# Substitutions in a minibinder against a bacterial PaaI family thioesterase

Target sequence: MEAQSFSGVLGLHFTRATEDEVLAELTVSERHHQPYGVVHGGVYASIIETLASVGAGVRAFALNKTVLGLENHTSFLRAVRQGRLRARGTPLSRGRRSQVWEVAIQDDSGALVATGRVRLLLLDPEAQVAGTTLGFARNPATATGSAKTTDSTARRDQGKGETP

Starting binder, 67 residues: SEEKIIYTIEVTYKDGIADIRVYRNDEDEPIVEAKTKSKEGADNAVKFLRSLFEDQGEVKTKIRNED

The site combined a target strand (His13 to Thr18) with helical residues including Val54, Gly57, Val58, Phe61 and Ala62. On the binder's third strand, Ile31 lay against target Thr15 and paired backbones with Ala17, Val32 touched Ala17, and Thr36 reached Phe61 and Ala62. The binder's helix set Ala45, Phe48 and Leu52 against a hydrophobic surface formed by Phe61, Val54 and Phe14, while its Asp55 and Gln56 supplied hydrogen bonds.

All structures were modeled, so every binding effect is a prediction, not a measurement. Each round modified the working design, meaning the best so far, and was judged against it.

## Round 1: K35E, F48H, L52S and F53Y

These substitutions conferred greatly diminished predicted binding. No reliable complex could be modeled. Binder Phe48 had covered target Val54 and Phe61, and Leu52 had covered Phe14 and Val54, whereas Lys35 and Phe53 only grazed the target. Polar replacements on the hydrophobic surface were the likeliest cause, though none was tested alone.

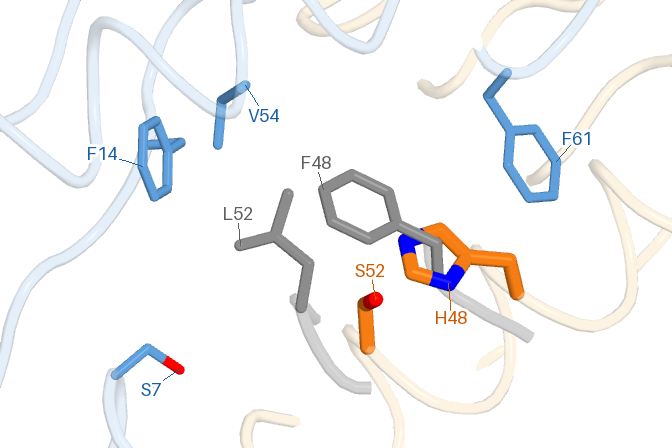
F48H and L52S with target Ser7, Phe14, Val54 and Phe61; close-ups show old side chains in gray, new ones in orange and target residues in blue. Dashes in these pictures mark polar contacts in a single prediction; the text counts only contacts that most of the models share.

## Round 2: N44S

With N44S, the binder was expected to grip the target about as tightly as before. Binder Asn44 had no persistent partner, and the smaller serine met target Phe136. That contact apparently added little, and the substitution was not kept.

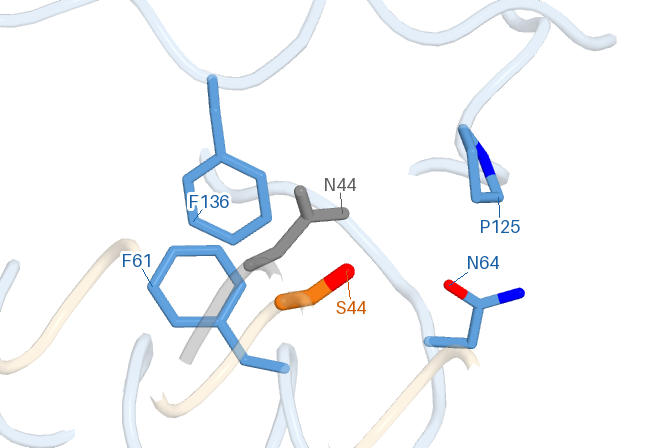
N44S with target Phe61, Asn64, Pro125 and Phe136.

## Round 3: E58N

For predicted binding, E58N was neutral. Neither glutamate nor asparagine at this position on the binder's fourth strand engaged the target, consistent with the charge being dispensable. Glu58 was retained.

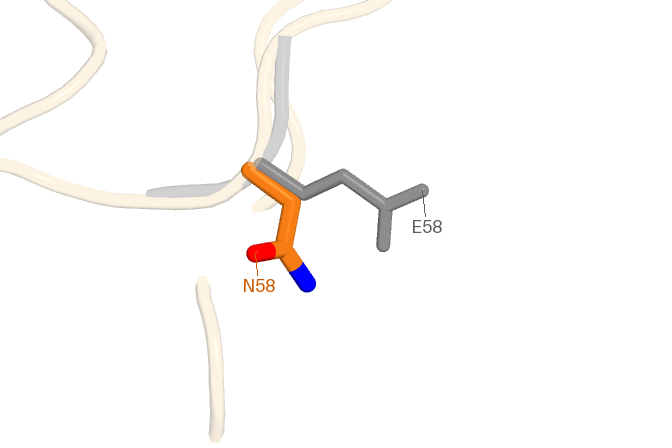
E58N, with no target residue near enough to be drawn.

## Round 4: Q56L

Given Q56L, computed binding dropped sharply. Binder Gln56 had rested against target His13 and Phe14, hydrogen bonding to His13 and the Phe14 backbone. Leucine, whose side chain cannot form such bonds, met Ser7 instead, and the binder shifted. New interactions, including a salt bridge from binder Glu33 to target Arg16, did not compensate, suggesting that the amide was an important anchor.

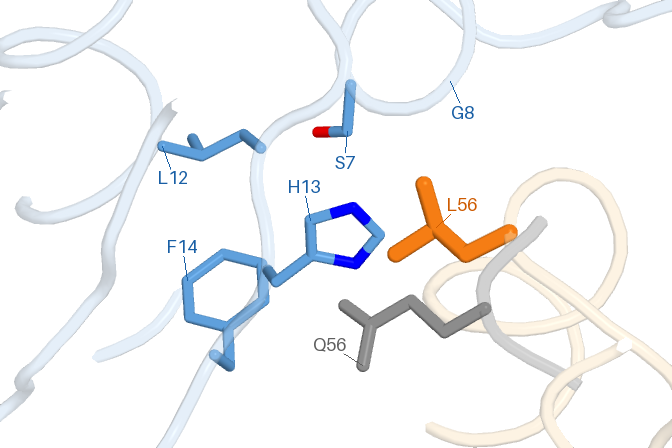
Q56L with target Ser7, Gly8, Leu12, His13 and Phe14.

## Round 5: T36S, N44S, R50K and D55S

This variant was predicted to outbind the working design, and it took over that role with all four substitutions. Binder Ser36 hydrogen bonded to the backbone of target Ala62, where threonine had bonded to that of Phe61. Ser44 brushed Phe61, Asn64 and Phe136, and position 50 remained out of contact. Ser55 gave up the aspartate's hydrogen bonds to target Gln4 and Ser5, keeping only light contacts.

Those bonds were evidently expendable. N44S alone had been neutral, but the gain could not be assigned to any one change.

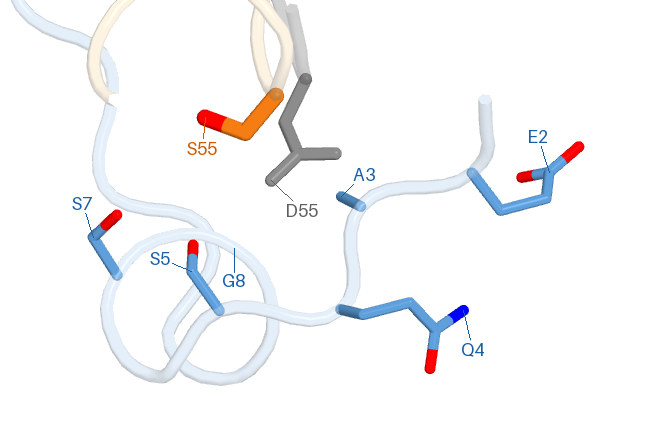
D55S with target Glu2, Ala3, Gln4, Ser5, Ser7 and Gly8.

## Round 6: A34I, K35R, G41F and K47E

Together these conferred diminished predicted binding and were discarded. Binder Ile34 reached target Val58 and Phe61, and Phe41 lay against Phe61, Asn64, Lys65 and Pro125, where the smaller originals had made only glancing contacts. Arg35 stayed peripheral, and Glu47 lost the lysine's contact with Phe136. The binder moved, separating its Ser36 and Ala45 from target Ala62. The added bulk may have displaced existing interactions.

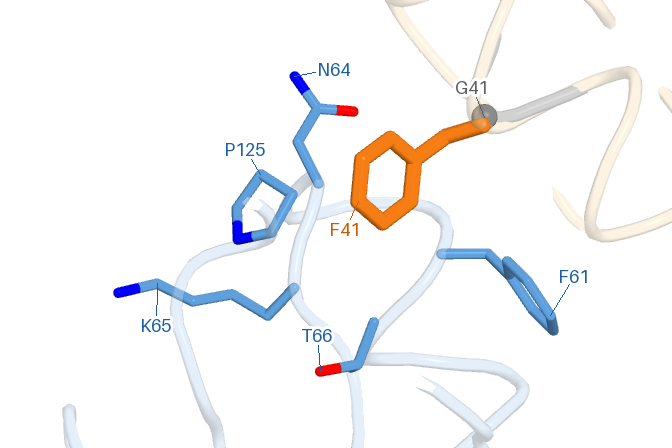
G41F with target Phe61, Asn64, Lys65, Thr66 and Pro125, the old binder overlaid on the new pose.

## Round 7: Q56R

Once Q56R was made, the modeled grip was much looser. Arginine hydrogen bonded to target His13 and touched Gly11, but lost the bond to the Phe14 backbone. Binder Ala45 and Phe48 also lost contacts, while gains elsewhere did not make up the difference. Both leucine and arginine had forfeited that backbone bond, suggesting that glutamine's length and amide geometry mattered more than polarity alone.

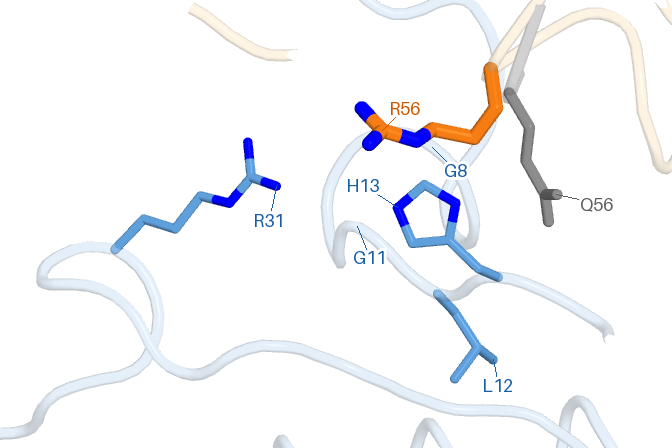
Q56R with target Gly8, Gly11, Leu12, His13 and Arg31, the old binder overlaid on the new pose.

## Round 8: A34L, A45L, L52N and Q56N

This combination was strongly detrimental to predicted binding. It yielded no credible docking. Binder positions 34 and 45, near target Val58 and Ala62 respectively, had grown larger. L52N put a polar group where leucine had covered Phe14 and Val54, and Q56N shortened the amide's reach toward the target strand. These last two were plausible causes, but individual effects could not be separated.

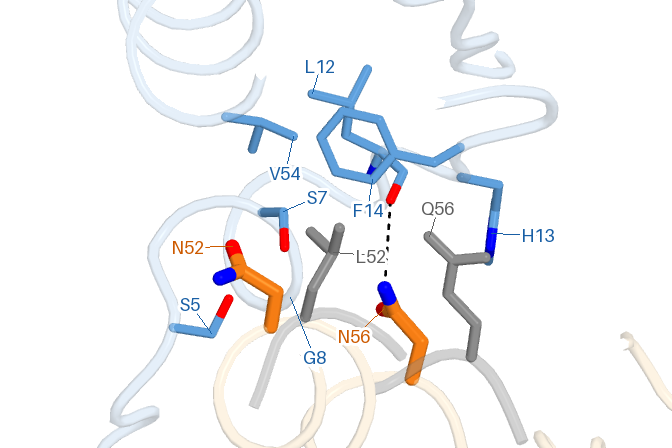
Q56N and L52N with target Ser5, Ser7, Gly8, Leu12, His13, Phe14 and Val54.

## Round 9: P30M, I31L, A42P and F53W

Computed binding fell steeply with this set. The binder's placement became uncertain. Its Ile31 had paired with target Ala17, while Pro30, Ala42 and Phe53 had only skimmed Arg16, Ala62 and Phe14, respectively. Leucine favors strands less than isoleucine does, and proline can disrupt a helix, so the damage may have been to the binder's shape.

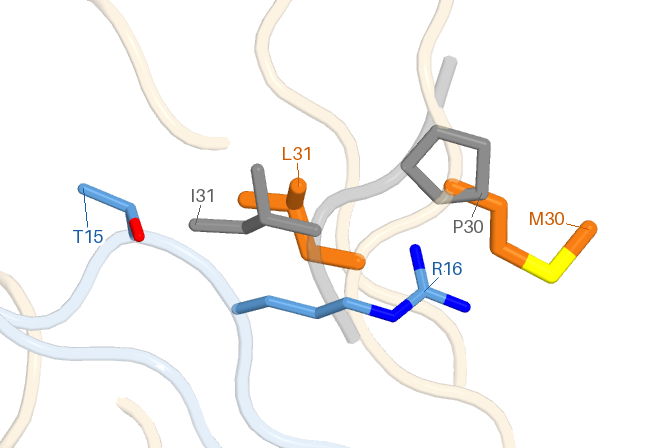
I31L and P30M with target Thr15 and Arg16.

## Round 10: A45F

The binder with A45F was predicted to match the working design. Phenylalanine exchanged the alanine's contact with target Ala62 for Val58 and Phe61, while neighboring binder Phe48 lost Gly57 and Val58. The ring seemed to redistribute packing without net benefit, and it was not kept.

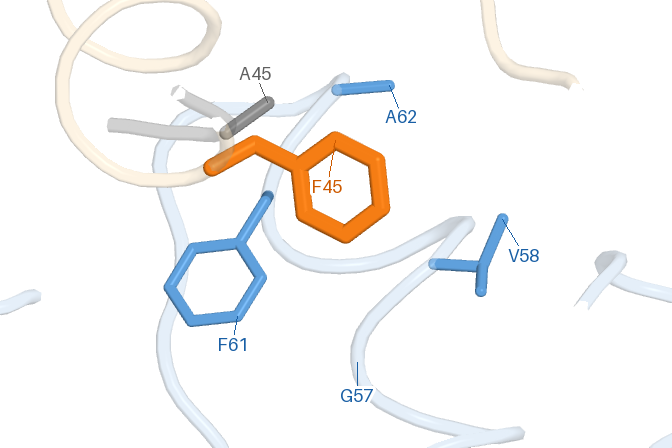
A45F with target Gly57, Val58, Phe61 and Ala62.

## Round 11: A45K

A45K conferred greatly diminished binding in the prediction. No dependable bound arrangement emerged. Since the bulky phenylalanine had been tolerated, the likely problem was a charge placed against the nonpolar surface around target Ala62.

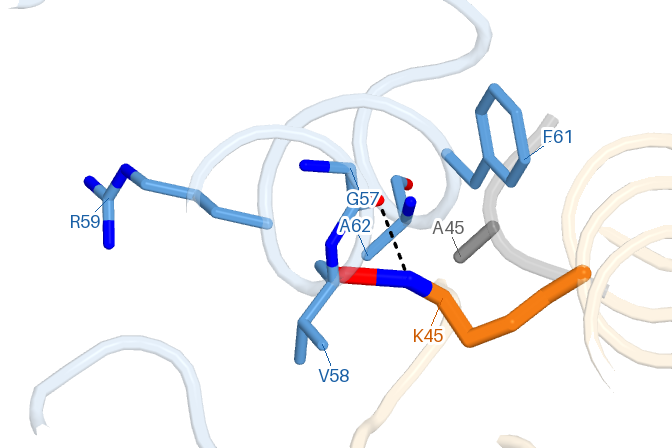
A45K with target Gly57, Val58, Arg59, Phe61 and Ala62.

## Round 12: I31A, V32R, K47S and E54S

With these substitutions, the binder was expected to hold the target far more loosely. Its position could not be resolved. Binder Ile31 and Val32 had lain against target Thr15 and Ala17, Lys47 had met Phe136, and Glu54 had only brushed Met1. Losing both β-branched, nonpolar residues may have undermined the strand pairing, though this was not isolated.

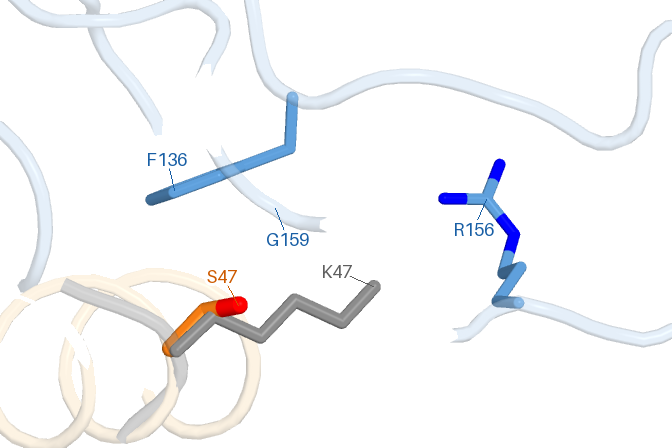
K47S with target Phe136, Arg156 and Gly159, the variant overlaid on the earlier design's pose.

## Round 13: E2P, E33D, S44N and K47R

As far as predicted binding went, this set was neutral, and it was not adopted. Binder position 2 stayed away from the target, Asp33 remained marginal, and Arg47 preserved the contact with target Phe136. Asn44 touched Phe61 and hydrogen bonded to Asn64, which binder Glu40 also reached. As in round 2, asparagine and serine appeared interchangeable at position 44.

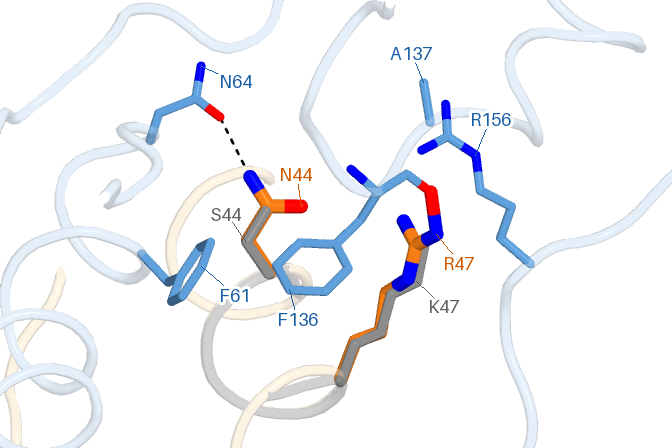
S44N and K47R with target Phe61, Asn64, Phe136, Ala137 and Arg156.

## Round 14: L52F

Given L52F, modeled binding dropped substantially. Phenylalanine kept the leucine's partners, target Phe14 and Val54, and added Thr50. However, the binder shifted, and although its Ser55 gained a hydrogen bond to target Ser5, its Ala45, Phe48 and Gln56 lost packing against Ala62, Val58 and His13, respectively. The ring was probably too bulky for the helix to stay seated.

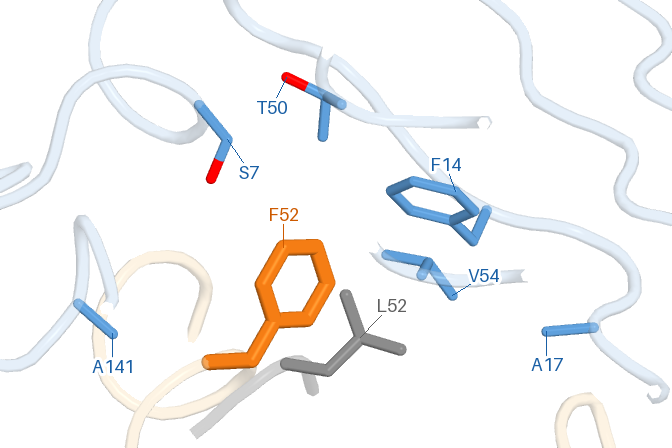
L52F with target Ser7, Phe14, Ala17, Thr50, Val54 and Ala141.

## Round 15: S51R

The S51R variant was predicted to bind on a par with the working design and was set aside. Arginine reached target Phe136, where serine had lacked a partner. The binder shifted away from Ala62, but its Ala34 met Phe61 and its Ser36 bonded to the Phe61 backbone instead. Gains and losses apparently balanced.

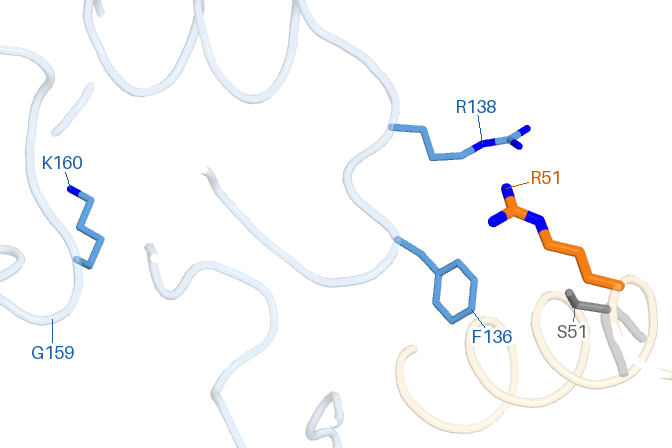
S51R with target Phe136, Arg138, Gly159 and Lys160.

## Round 16: A45L

A45L conferred improved predicted binding and entered the working design. Leucine kept the contact with target Ala62 and added Val58 and Phe61. Binder Glu40 gained Asn64, and Phe48 lost Val58 but, unlike with A45F, kept Gly57. Leucine thus seemed to fill space that alanine left open, without the crowding of phenylalanine or the charge of lysine. The loss in round 8, which included A45L, probably arose from the accompanying changes.

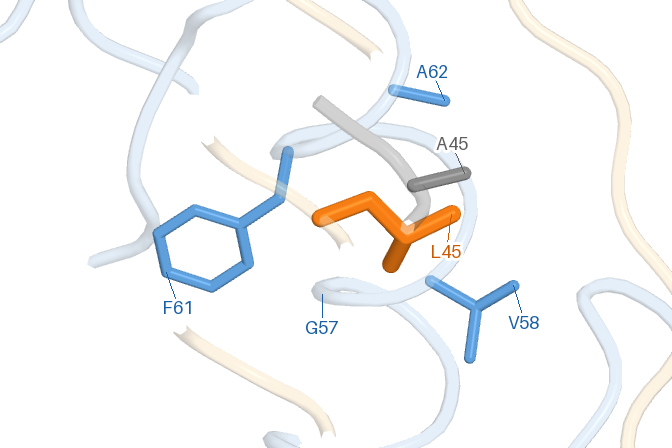
A45L with target Gly57, Val58, Phe61 and Ala62.

## The final design

The best design carried T36S, N44S, A45L, R50K and D55S. Its interface was modeled with confidence, and its predicted binding was far better than that of the starting binder.

Final sequence: SEEKIIYTIEVTYKDGIADIRVYRNDEDEPIVEAKSKSKEGADSLVKFLKSLFESQGEVKTKIRNED

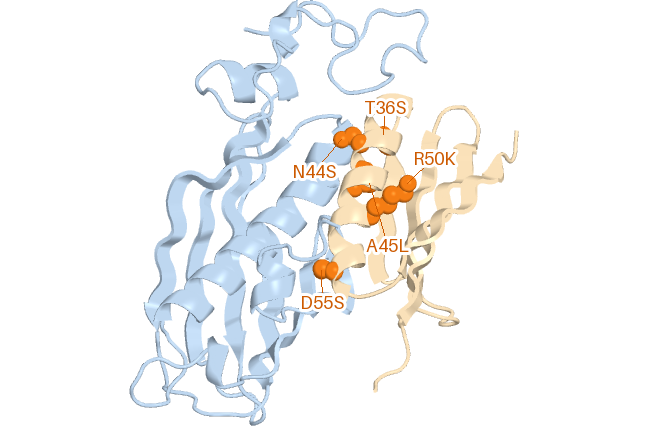
The final complex, with the target in pale blue, the binder in pale orange and side chains that differ from the start as orange spheres.

## What the target favored

The predictions favored a hydrophobic helix face of closely fitted side chains: binder Leu45 against target Val58, Phe61 and Ala62, Phe48 against Val54, Gly57 and Phe61, and Leu52 against Phe14 and Val54. They also favored glutamine at binder position 56, hydrogen bonded to the target's Phe14 backbone. Nonpolar, β-branched residues at 31 and 32 and a small hydroxyl side chain at 36 supported the strand, although these were changed only in combinations. Binder positions 44, 51 and 58 tolerated the polar alternatives tried.

The changes to avoid, according to the predictions, were lysine at 45, an aromatic ring at 52, and leucine or arginine at 56. Combinations that made 48 or 52 polar, altered 31 and 32, or added bulk at 34 and 41 were also disfavored. Extra contacts appeared useful only when the central interactions stayed largely in place.